# Tuning a minibinder against a bacterial DUF86 protein

The target is a bacterial DUF86 domain-containing protein. Its site spans helices and a connecting loop, mixing hydrophobic and charged side chains. All structures and binding effects here come from computation, not experiment.

Target sequence: MINGVILNKFSVMDEILTELKSLGQITTAQLDQDWKVRRAIERNLQILTEIVTDVCQRLISLSKQSPATTGADAINRCVAIGALSSPEPYRKMIQFRNFIVHRYEKVDTAILVEIINRRLSDFEAFREEISRYVYRMENT

Starting binder, with 64 residues and two helices: SVEELLQLMEAVRERFAAEAAAEAAAEDLSEEELEEKREQREEREADYMEFLGDEAEEELRRQQ

Modelled complex:
């Protein structure tokens, strides 16, 4: 009964997280010197945040609700239905795409580095919580 | 460090203040276009400040 769309999206998420984790700890200097790595990070983070939003909207739809109007609303609704235990860090994760801009100032690079070095585990936690919720739906 | 994060927050404020000044100086924008740009600019600035502020607060906790 569980939608294969969510499972396919999580397969993509797992591949992306494996690829990003393979970078290890990175520095702003490394991103400033390697535009290809920076672009790969930006694209992969964009895809990750899209998956999070899409999965939340799918669960909201399966709960017979109208679509969420914002990413923050989608997270809050997933907490309300029991799919997520808390709104943070997941609301912050949705906002990561807003930091993917064409301006390559120091602050923009620093934020990408912080996300790669310290925030990838938030995506893993999202995947685990949703997976447990989906499993419960199938078996109850 | 906390000091580095606070310096980045100041840089964010300067960036968005400069954008606001540039938008106010533009003569080819309607009142509706200016309001929409202001709303979008304020939302973007809030995202940056929230992220950096949260990181600074977390770093302070680690130092204690």
């Amino acid at each position: 009964m569980i939608n294969g769309v969510i499972l396919n999206k999580f397969s993509v998420m797992d591949e992306i997280l494996t690829e990003l984790k393979s970078l290890g700890q990175i520095t702003t200097a490394q991103l400033d010197q390697d535009w290809k790595v920076r672009r790969a990070i930006e694209r992969n983070l964009q895809i990750l945040t899209e998956i999070v939003t899409d999965v939340c909207q799918r669960l909201i739809s399966l709960s017979k609700q109208s679509p969420a109007t914002t990413g923050a609303d989608a997270i809050n609704r997933c907490v309300a239905i029991g799919a997520l235990s808390s709104p943070e860090p997941y609301r912050k994760m949705i906002q990561f795409r807003n930091f993917i801009v064409h301006r390559y100032e120091k602050v923009d690079t620093a934020i990408l580095v912080e996300i790669i070095n310290r925030r990838l585990s938030d995506f893993e936690a999202f995947r685990e919580e949703i997976s447990r919720y989906v499993y419960r739906m199938e078996n109850t | 460090s906390v000091e580095e994060l606070l310096q980045l927050m100041e840089a964010v404020r300067e960036r968005f203040a400069a954008e606001a000044a540039a938008e106010a100086a533009a003569e080819d924008l309607s009142e509706e276009e200016l309001e929409e740009k202001r709303e979008q600019r304020e939302e973007r600035e809030a995202d940056y400040m929230e992220f950096l502020g949260d990181e600074a607060e977390e770093e302070l906790r680690r130092q204690q």

Each variant is compared with the parent sequence, the best design so far. Residues belong to the binder unless marked as the target's.

## 1. Positions 8, 54 and 58

What comes of methionine in place of Leu8, glutamate in place of Asp54 and arginine in place of Glu58? Leu8 touches target Val107, while the two acids pair with target Lys92 and Arg119, respectively.

Result: Computed binding goes down. No reliable pose emerges; Arg58 may repel target Arg119.

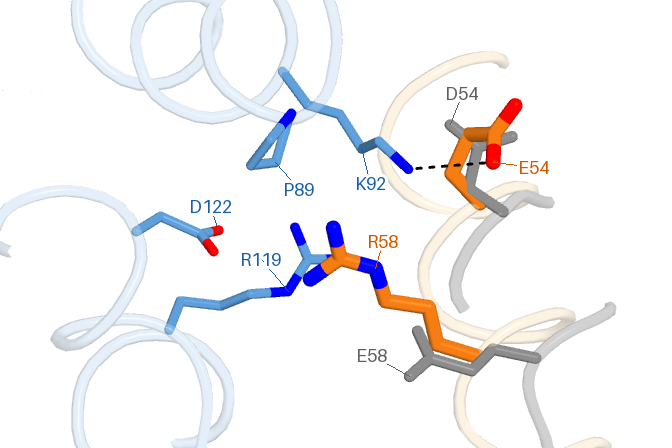
Glu58 to arginine and Asp54 to glutamate near target Lys92 and Arg119, with old side chains gray, new ones orange and target residues blue. Each close-up shows one of several predicted models, with close polar atoms joined by dashes; some don't hold up in repeat predictions, and the text doesn't count them.

## 2. Positions 11, 19, 39 and 54

How about glutamate in place of Ala11, glutamine in place of Glu19, arginine in place of Glu39 and glycine in place of Asp54? Only Glu19 and Asp54 make steady contacts, with target Arg103 and Lys92.

Result: The variant is predicted to destabilize the complex. Its placement is uncertain, perhaps because two salt bridges are removed and glycine loosens a helix.

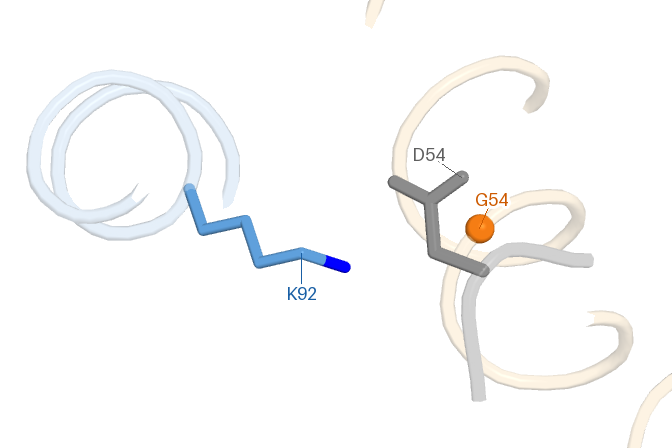
Asp54 to glycine beside target Lys92.

## 3. Positions 8, 51, 55 and 58

What about serine, aspartate, arginine and aspartate in place of Leu8, Phe51, Glu55 and Glu58, respectively? Leu8 meets target Val107, Phe51 nestles among target Phe96, Phe99, Ile111 and Ile115, and both glutamates pair with target Arg119.

Result: Computed binding drops sharply, leaving no dependable pose. Burying a charge in that hydrophobic patch is probably costly.

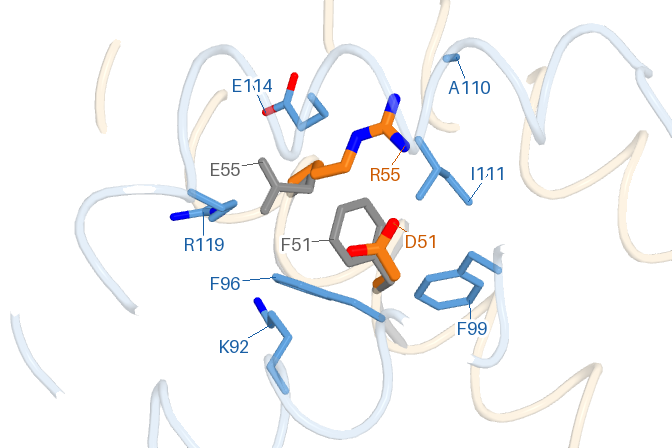
Phe51 to aspartate and Glu55 to arginine, overlaid on the parent pose near target Phe99 and Arg119.

## 4. Positions 15, 19, 47 and 55

What happens with methionine, arginine, proline and asparagine in place of Arg15, Glu19, Asp47 and Glu55? Arg15 pairs with target Glu105 and Asp108, Glu19 with target Arg103, and Glu55 with target Lys92 and Arg119. Asp47 hydrogen-bonds to target Gln95 and Asn98.

Result: The set is predicted to be very harmful. No clear binding mode remains, plausibly because salt bridges vanish and proline disrupts the second helix.

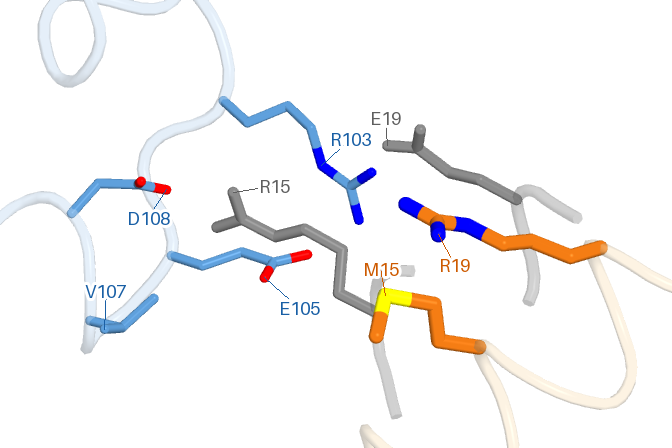
Arg15 to methionine and Glu19 to arginine, overlaid on the parent pose near target Arg103, Glu105 and Asp108.

## 5. Positions 15, 48 and 62

How do tyrosine, leucine and glutamate fare in place of Arg15, Tyr48 and Arg62? Arg15 and Tyr48 both engage target Asp108, Tyr48 also covers target Phe99 and Ile111, and Arg62 lies near target Arg118.

Result: They are predicted to destabilize the complex greatly, and the pose is unresolved. Losing those contacts may outweigh any relief of repulsion at position 62.

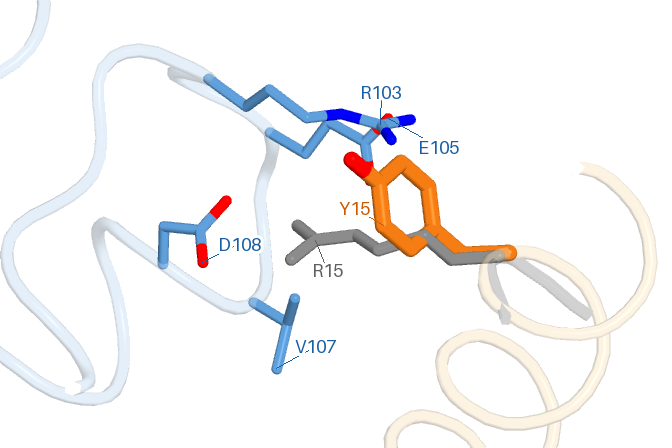
Arg15 to tyrosine, overlaid on the parent pose near target Glu105 and Asp108.

## 6. Positions 5, 11, 47 and 55

What follows from isoleucine, histidine, glutamate and serine in place of Leu5, Ala11, Asp47 and Glu55? The first two lack steady contacts. Asp47 meets target Gln95, Asn98 and Phe99, while Glu55 makes its salt bridges beside the like-charged target Glu114.

Result: Computed binding goes up, and this becomes the parent sequence. The binder shifts, moving Leu8 from target Val107 to target Val113 and Glu114. Ile5 reaches target Glu114 and Arg118, His11 meets target Thr28, and Glu47 pairs with target Arg103. Ser55 hydrogen-bonds to target Glu114, plausibly turning repulsion into attraction, though no mutation is tested alone.

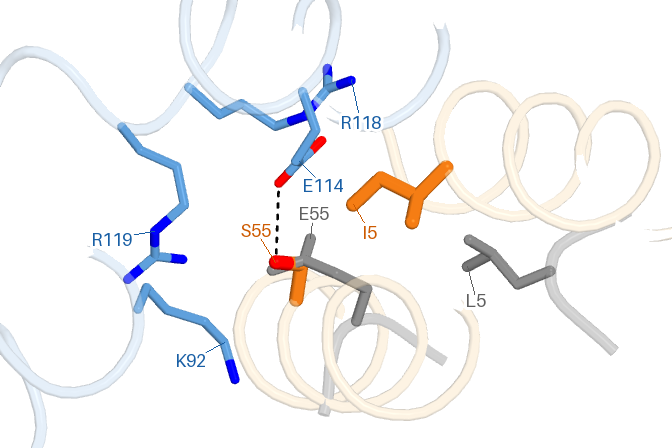
Glu55 to serine and Leu5 to isoleucine near target Glu114 and Arg118.

## 7. Positions 19, 45 and 60

What about glutamine in place of Glu19, phenylalanine in place of Glu45 and arginine in place of Leu60? Glu19 now sits near target Glu105; the others have no regular target partner.

Result: The mutations are predicted to stabilize the complex and are kept. Gln19 only grazes target Glu105, possibly easing repulsion, and Tyr48 gains a hydrogen bond to the backbone of target Asp108. Phe45 and Arg60 stay off the interface.

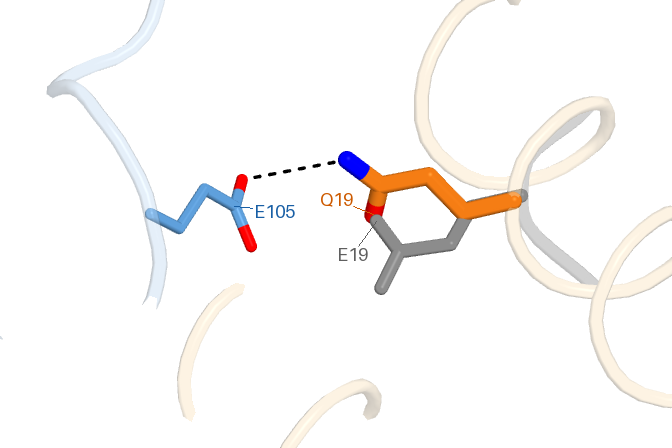
Glu19 to glutamine beside target Glu105.

## 8. Positions 8, 15 and 47

What do lysines in place of Leu8 and Arg15 do, with tryptophan in place of Glu47? Leu8 rests against target Ala110, Val113 and Glu114, Arg15 bridges target Glu105 and Asp108, and Glu47 touches target Phe99.

Result: The change is predicted to be roughly neutral, so the parent sequence stays. In a shifted pose, Lys8 pairs with target Glu114, Lys15 with target Asp108, and Trp47 spreads across target Lys92, Gln95, Phe96 and Phe99. Losses elsewhere, including His11 against target Thr28, may offset the gains.

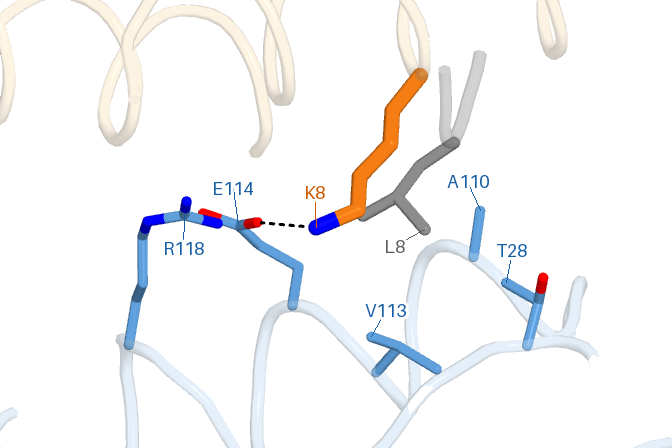
Leu8 to lysine near target Ala110, Glu114 and Arg118.

## 9. Positions 15, 47, 51 and 58

How about glutamate, aspartate, tryptophan and tyrosine in place of Arg15, Glu47, Phe51 and Glu58? Arg15 pairs with the target's loop acids and Glu58 with target Arg119; the other two share target Phe99.

Result: Computed binding falls steeply. The binder shifts, with Glu15 on target Tyr104, Asp47 bonded to target Asn98 and Tyr58 on target Arg118. Trp51 still occupies the hydrophobic patch, so its bulk or the lost salt bridges could be responsible.

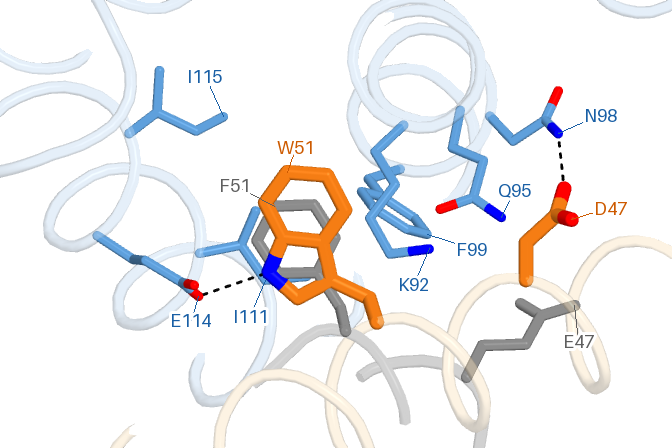
Phe51 to tryptophan and Glu47 to aspartate near target Asn98, Phe99 and Ile111.

## 10. Positions 5, 7, 11 and 31

What happens with leucine, glutamate, leucine and proline in place of Ile5, Gln7, His11 and Glu31? Ile5 touches target Glu114 and Arg118, and His11 hydrogen-bonds to target Asp32 and Asp108. The others lack steady contacts.

Result: This is predicted to be strongly harmful. The pose moves, Leu5 disengages, and Leu11 lies against target Lys106 and Val107. Leucine cannot supply histidine's hydrogen bonds, which likely contributes.

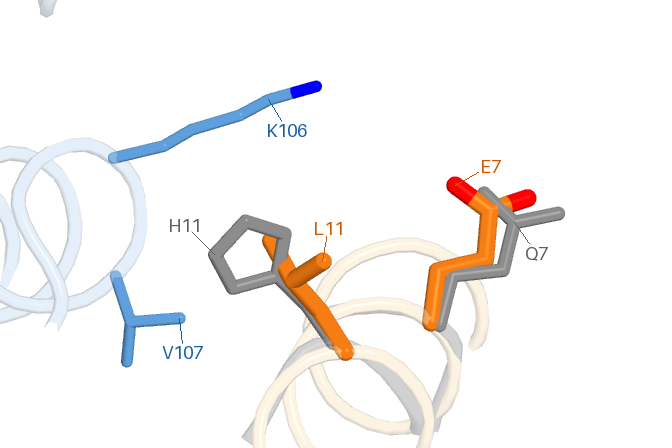
His11 to leucine and Gln7 to glutamate near target Lys106 and Val107, with the old binder overlaid on the new pose.

## 11. Positions 11, 44, 51 and 54

What of tyrosine, histidine, threonine and tryptophan in place of His11, Arg44, Phe51 and Asp54? His11 bonds to target Asp32 and Asp108, Arg44 pairs with target Glu105, Phe51 fills the hydrophobic patch, and Asp54 brushes target Lys92.

Result: Computed binding goes far down. Tyr11 still bonds to target Asp32 and Trp54 reaches target Pro89, Lys92 and Arg119. That apparently cannot compensate for His44 losing contact and Thr51 keeping only target Phe99.

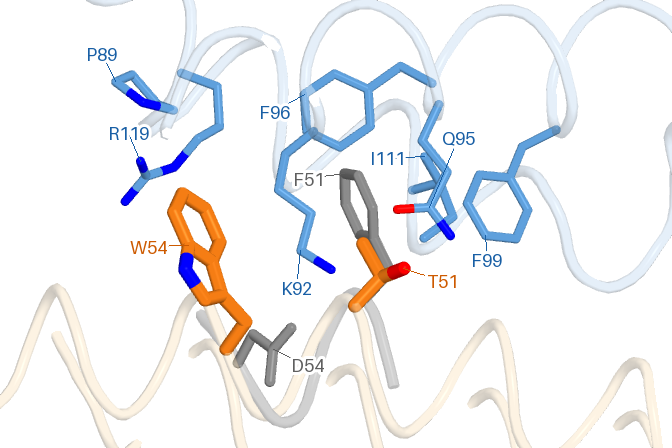
Phe51 to threonine and Asp54 to tryptophan near target Pro89, Lys92 and Phe99.

## 12. Positions 15, 48 and 51

How do glutamate, leucine and isoleucine fare in place of Arg15, Tyr48 and Phe51? Arg15 and Tyr48 engage target Asp108, and both rings contact target Phe99 and Ile111.

Result: The trio is predicted to destabilize the complex severely. Glu15 merely skims target Lys106, Leu48 loses the loop hydrogen bond, and Ile51 reaches only target Phe96 and Phe99. Hydrophobicity without the rings' reach seems insufficient.

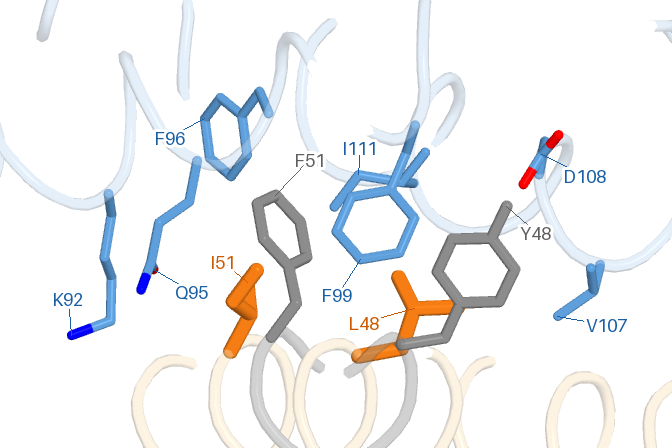
Phe51 to isoleucine and Tyr48 to leucine near target Phe99, Asp108 and Ile111.

## 13. Positions 1, 44, 50 and 51

What about arginines in place of Ser1 and Glu50, leucine in place of Arg44 and asparagine in place of Phe51? Ser1 and Glu50 graze target Arg118 and Gln95, Arg44 pairs with target Glu105, and Phe51 occupies the patch.

Result: Computed binding plunges, and no credible pose appears. Small, polar asparagine probably suits the patch poorly, and a salt bridge is also removed.

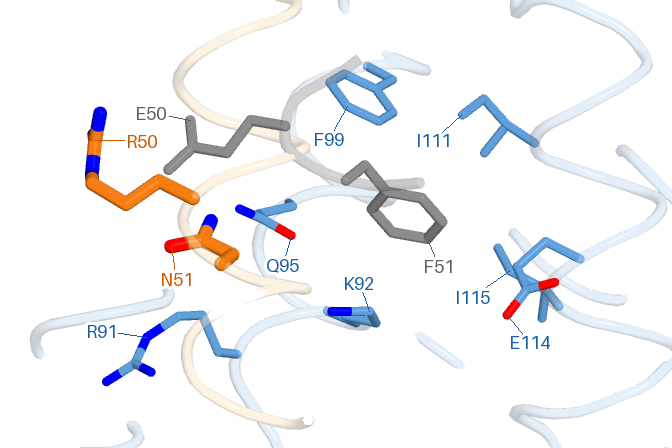
Phe51 to asparagine and Glu50 to arginine, overlaid on the parent pose near target Lys92, Gln95 and Phe99.

## 14. Positions 1, 50, 51 and 52

What comes of aspartate, leucine, glutamate and serine in place of Ser1, Glu50, Phe51 and Leu52? The first two are peripheral, while Phe51 and Leu52 both contact target Ile111 and Glu114.

Result: The variant is predicted to be very harmful. It cannot be placed reliably, likely because two neighboring hydrophobic side chains turn polar.

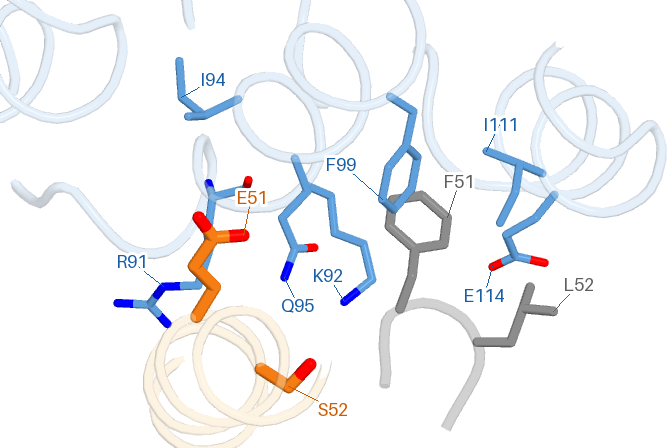
Phe51 to glutamate and Leu52 to serine, overlaid on the parent pose near target Phe99, Ile111 and Glu114.

## 15. Positions 27, 31, 39 and 56

What do prolines in place of Glu27 and Glu31 do, with arginine in place of Glu39 and leucine in place of Ala56? Glu27 lies in the loop and the rest in the second helix, none steadily touching the target.

Result: The set is predicted to be helpful and is carried forward. The new residues also stay off the interface, but Val12 meets target Asp108, and Ser55 and the Phe51 backbone hydrogen-bond to target Lys92. The effect seems indirect, perhaps a stiffer turn between the helices.

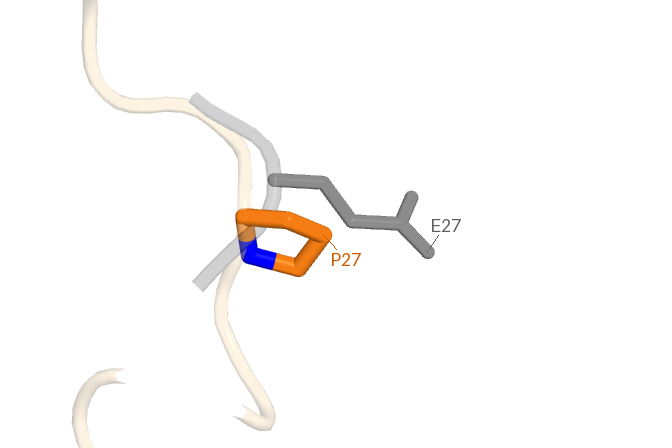
Glu27 to proline, with no target residue close enough to draw.

## 16. Positions 19, 50 and 58

How about tyrosine in place of Gln19, leucine in place of Glu50 and aspartate in place of Glu58? The first two brush target Glu105 and Gln95, and Glu58 pairs with target Arg119.

Result: Computed binding goes down sharply. Tyr19 and Leu50 make no lasting contact, while Asp58 keeps the salt bridge. The contacts gained in variant 15 disappear, for no evident reason.

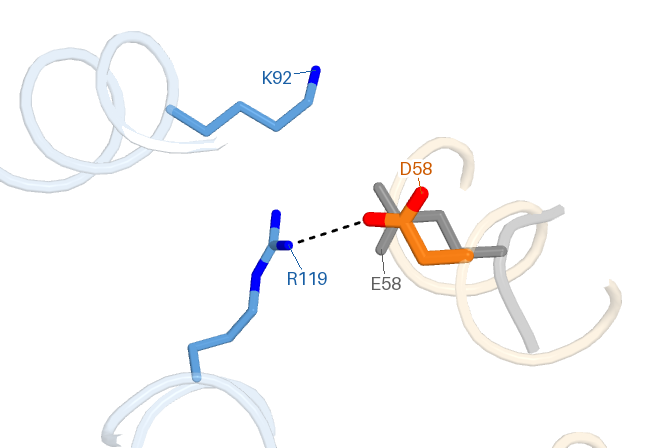
Glu58 to aspartate near target Lys92 and Arg119.

## 17. Positions 11, 19 and 47

What happens with glutamine, lysine and aspartate in place of His11, Gln19 and Glu47? His11 contacts target Thr28, Asp32 and Asp108, Gln19 grazes target Glu105, and Glu47 touches target Phe99.

Result: The variant is predicted to destabilize the complex. Lys19 pairs with target Glu105 and Asp47 retains target Phe99, but Gln11 bonds only to target Thr28. Losing hydrogen bonds to both target aspartates and target Lys92 may explain the decline.

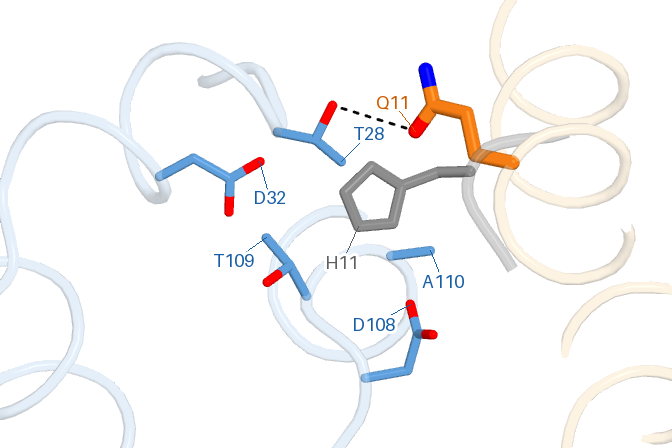
His11 to glutamine near target Thr28, Asp32 and Asp108.

## What this target wants

Variant 15 is the best overall, with a confidently modelled interface and far better predicted binding than the start.

Final sequence: SVEEILQLMEHVRERFAAQAAAEAAAPDLSPEELEEKRRQREERFAEYMEFLGDSLEEERRRQQ

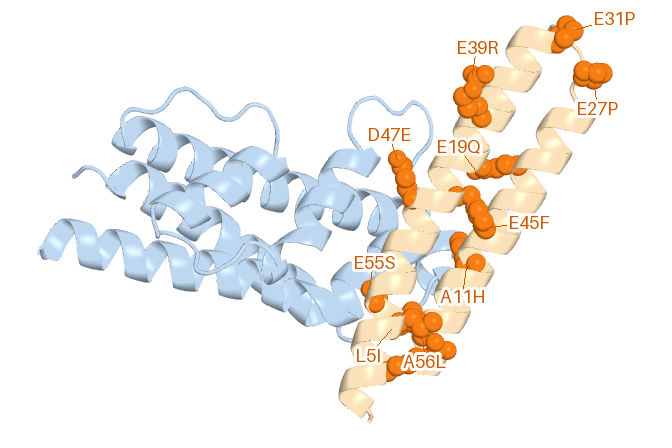
The final complex, with the target pale blue, the binder pale orange and side chains that differ from the start as orange spheres.

Mutations always come in groups here, so individual preferences are inferences. The predictions favor an aromatic center: Phe51 against target Phe99, Ile111 and Ile115, flanked by Leu52 and by Tyr48, which also bonds to the backbone of target Asp108. On the first helix, they favor hydrophobic Ile5 and Leu8, plus His11 bridging target Asp32 and Asp108.

Around that center, they favor small, neutral Ser55 beside target Glu114, and complementary charges: Arg44 for target Glu105, Glu58 for target Arg119 and Glu59 for target Arg118. Changes outside the interface may help too.

The predictions argue against facing like charges, stripping hydrogen bonds from positions 11 and 48, and placing proline or glycine in the contact-making stretch of a helix. Above all, they favor keeping Phe51: every variant that replaces it, whether with a charged, polar, aliphatic or larger aromatic side chain, has much lower computed binding.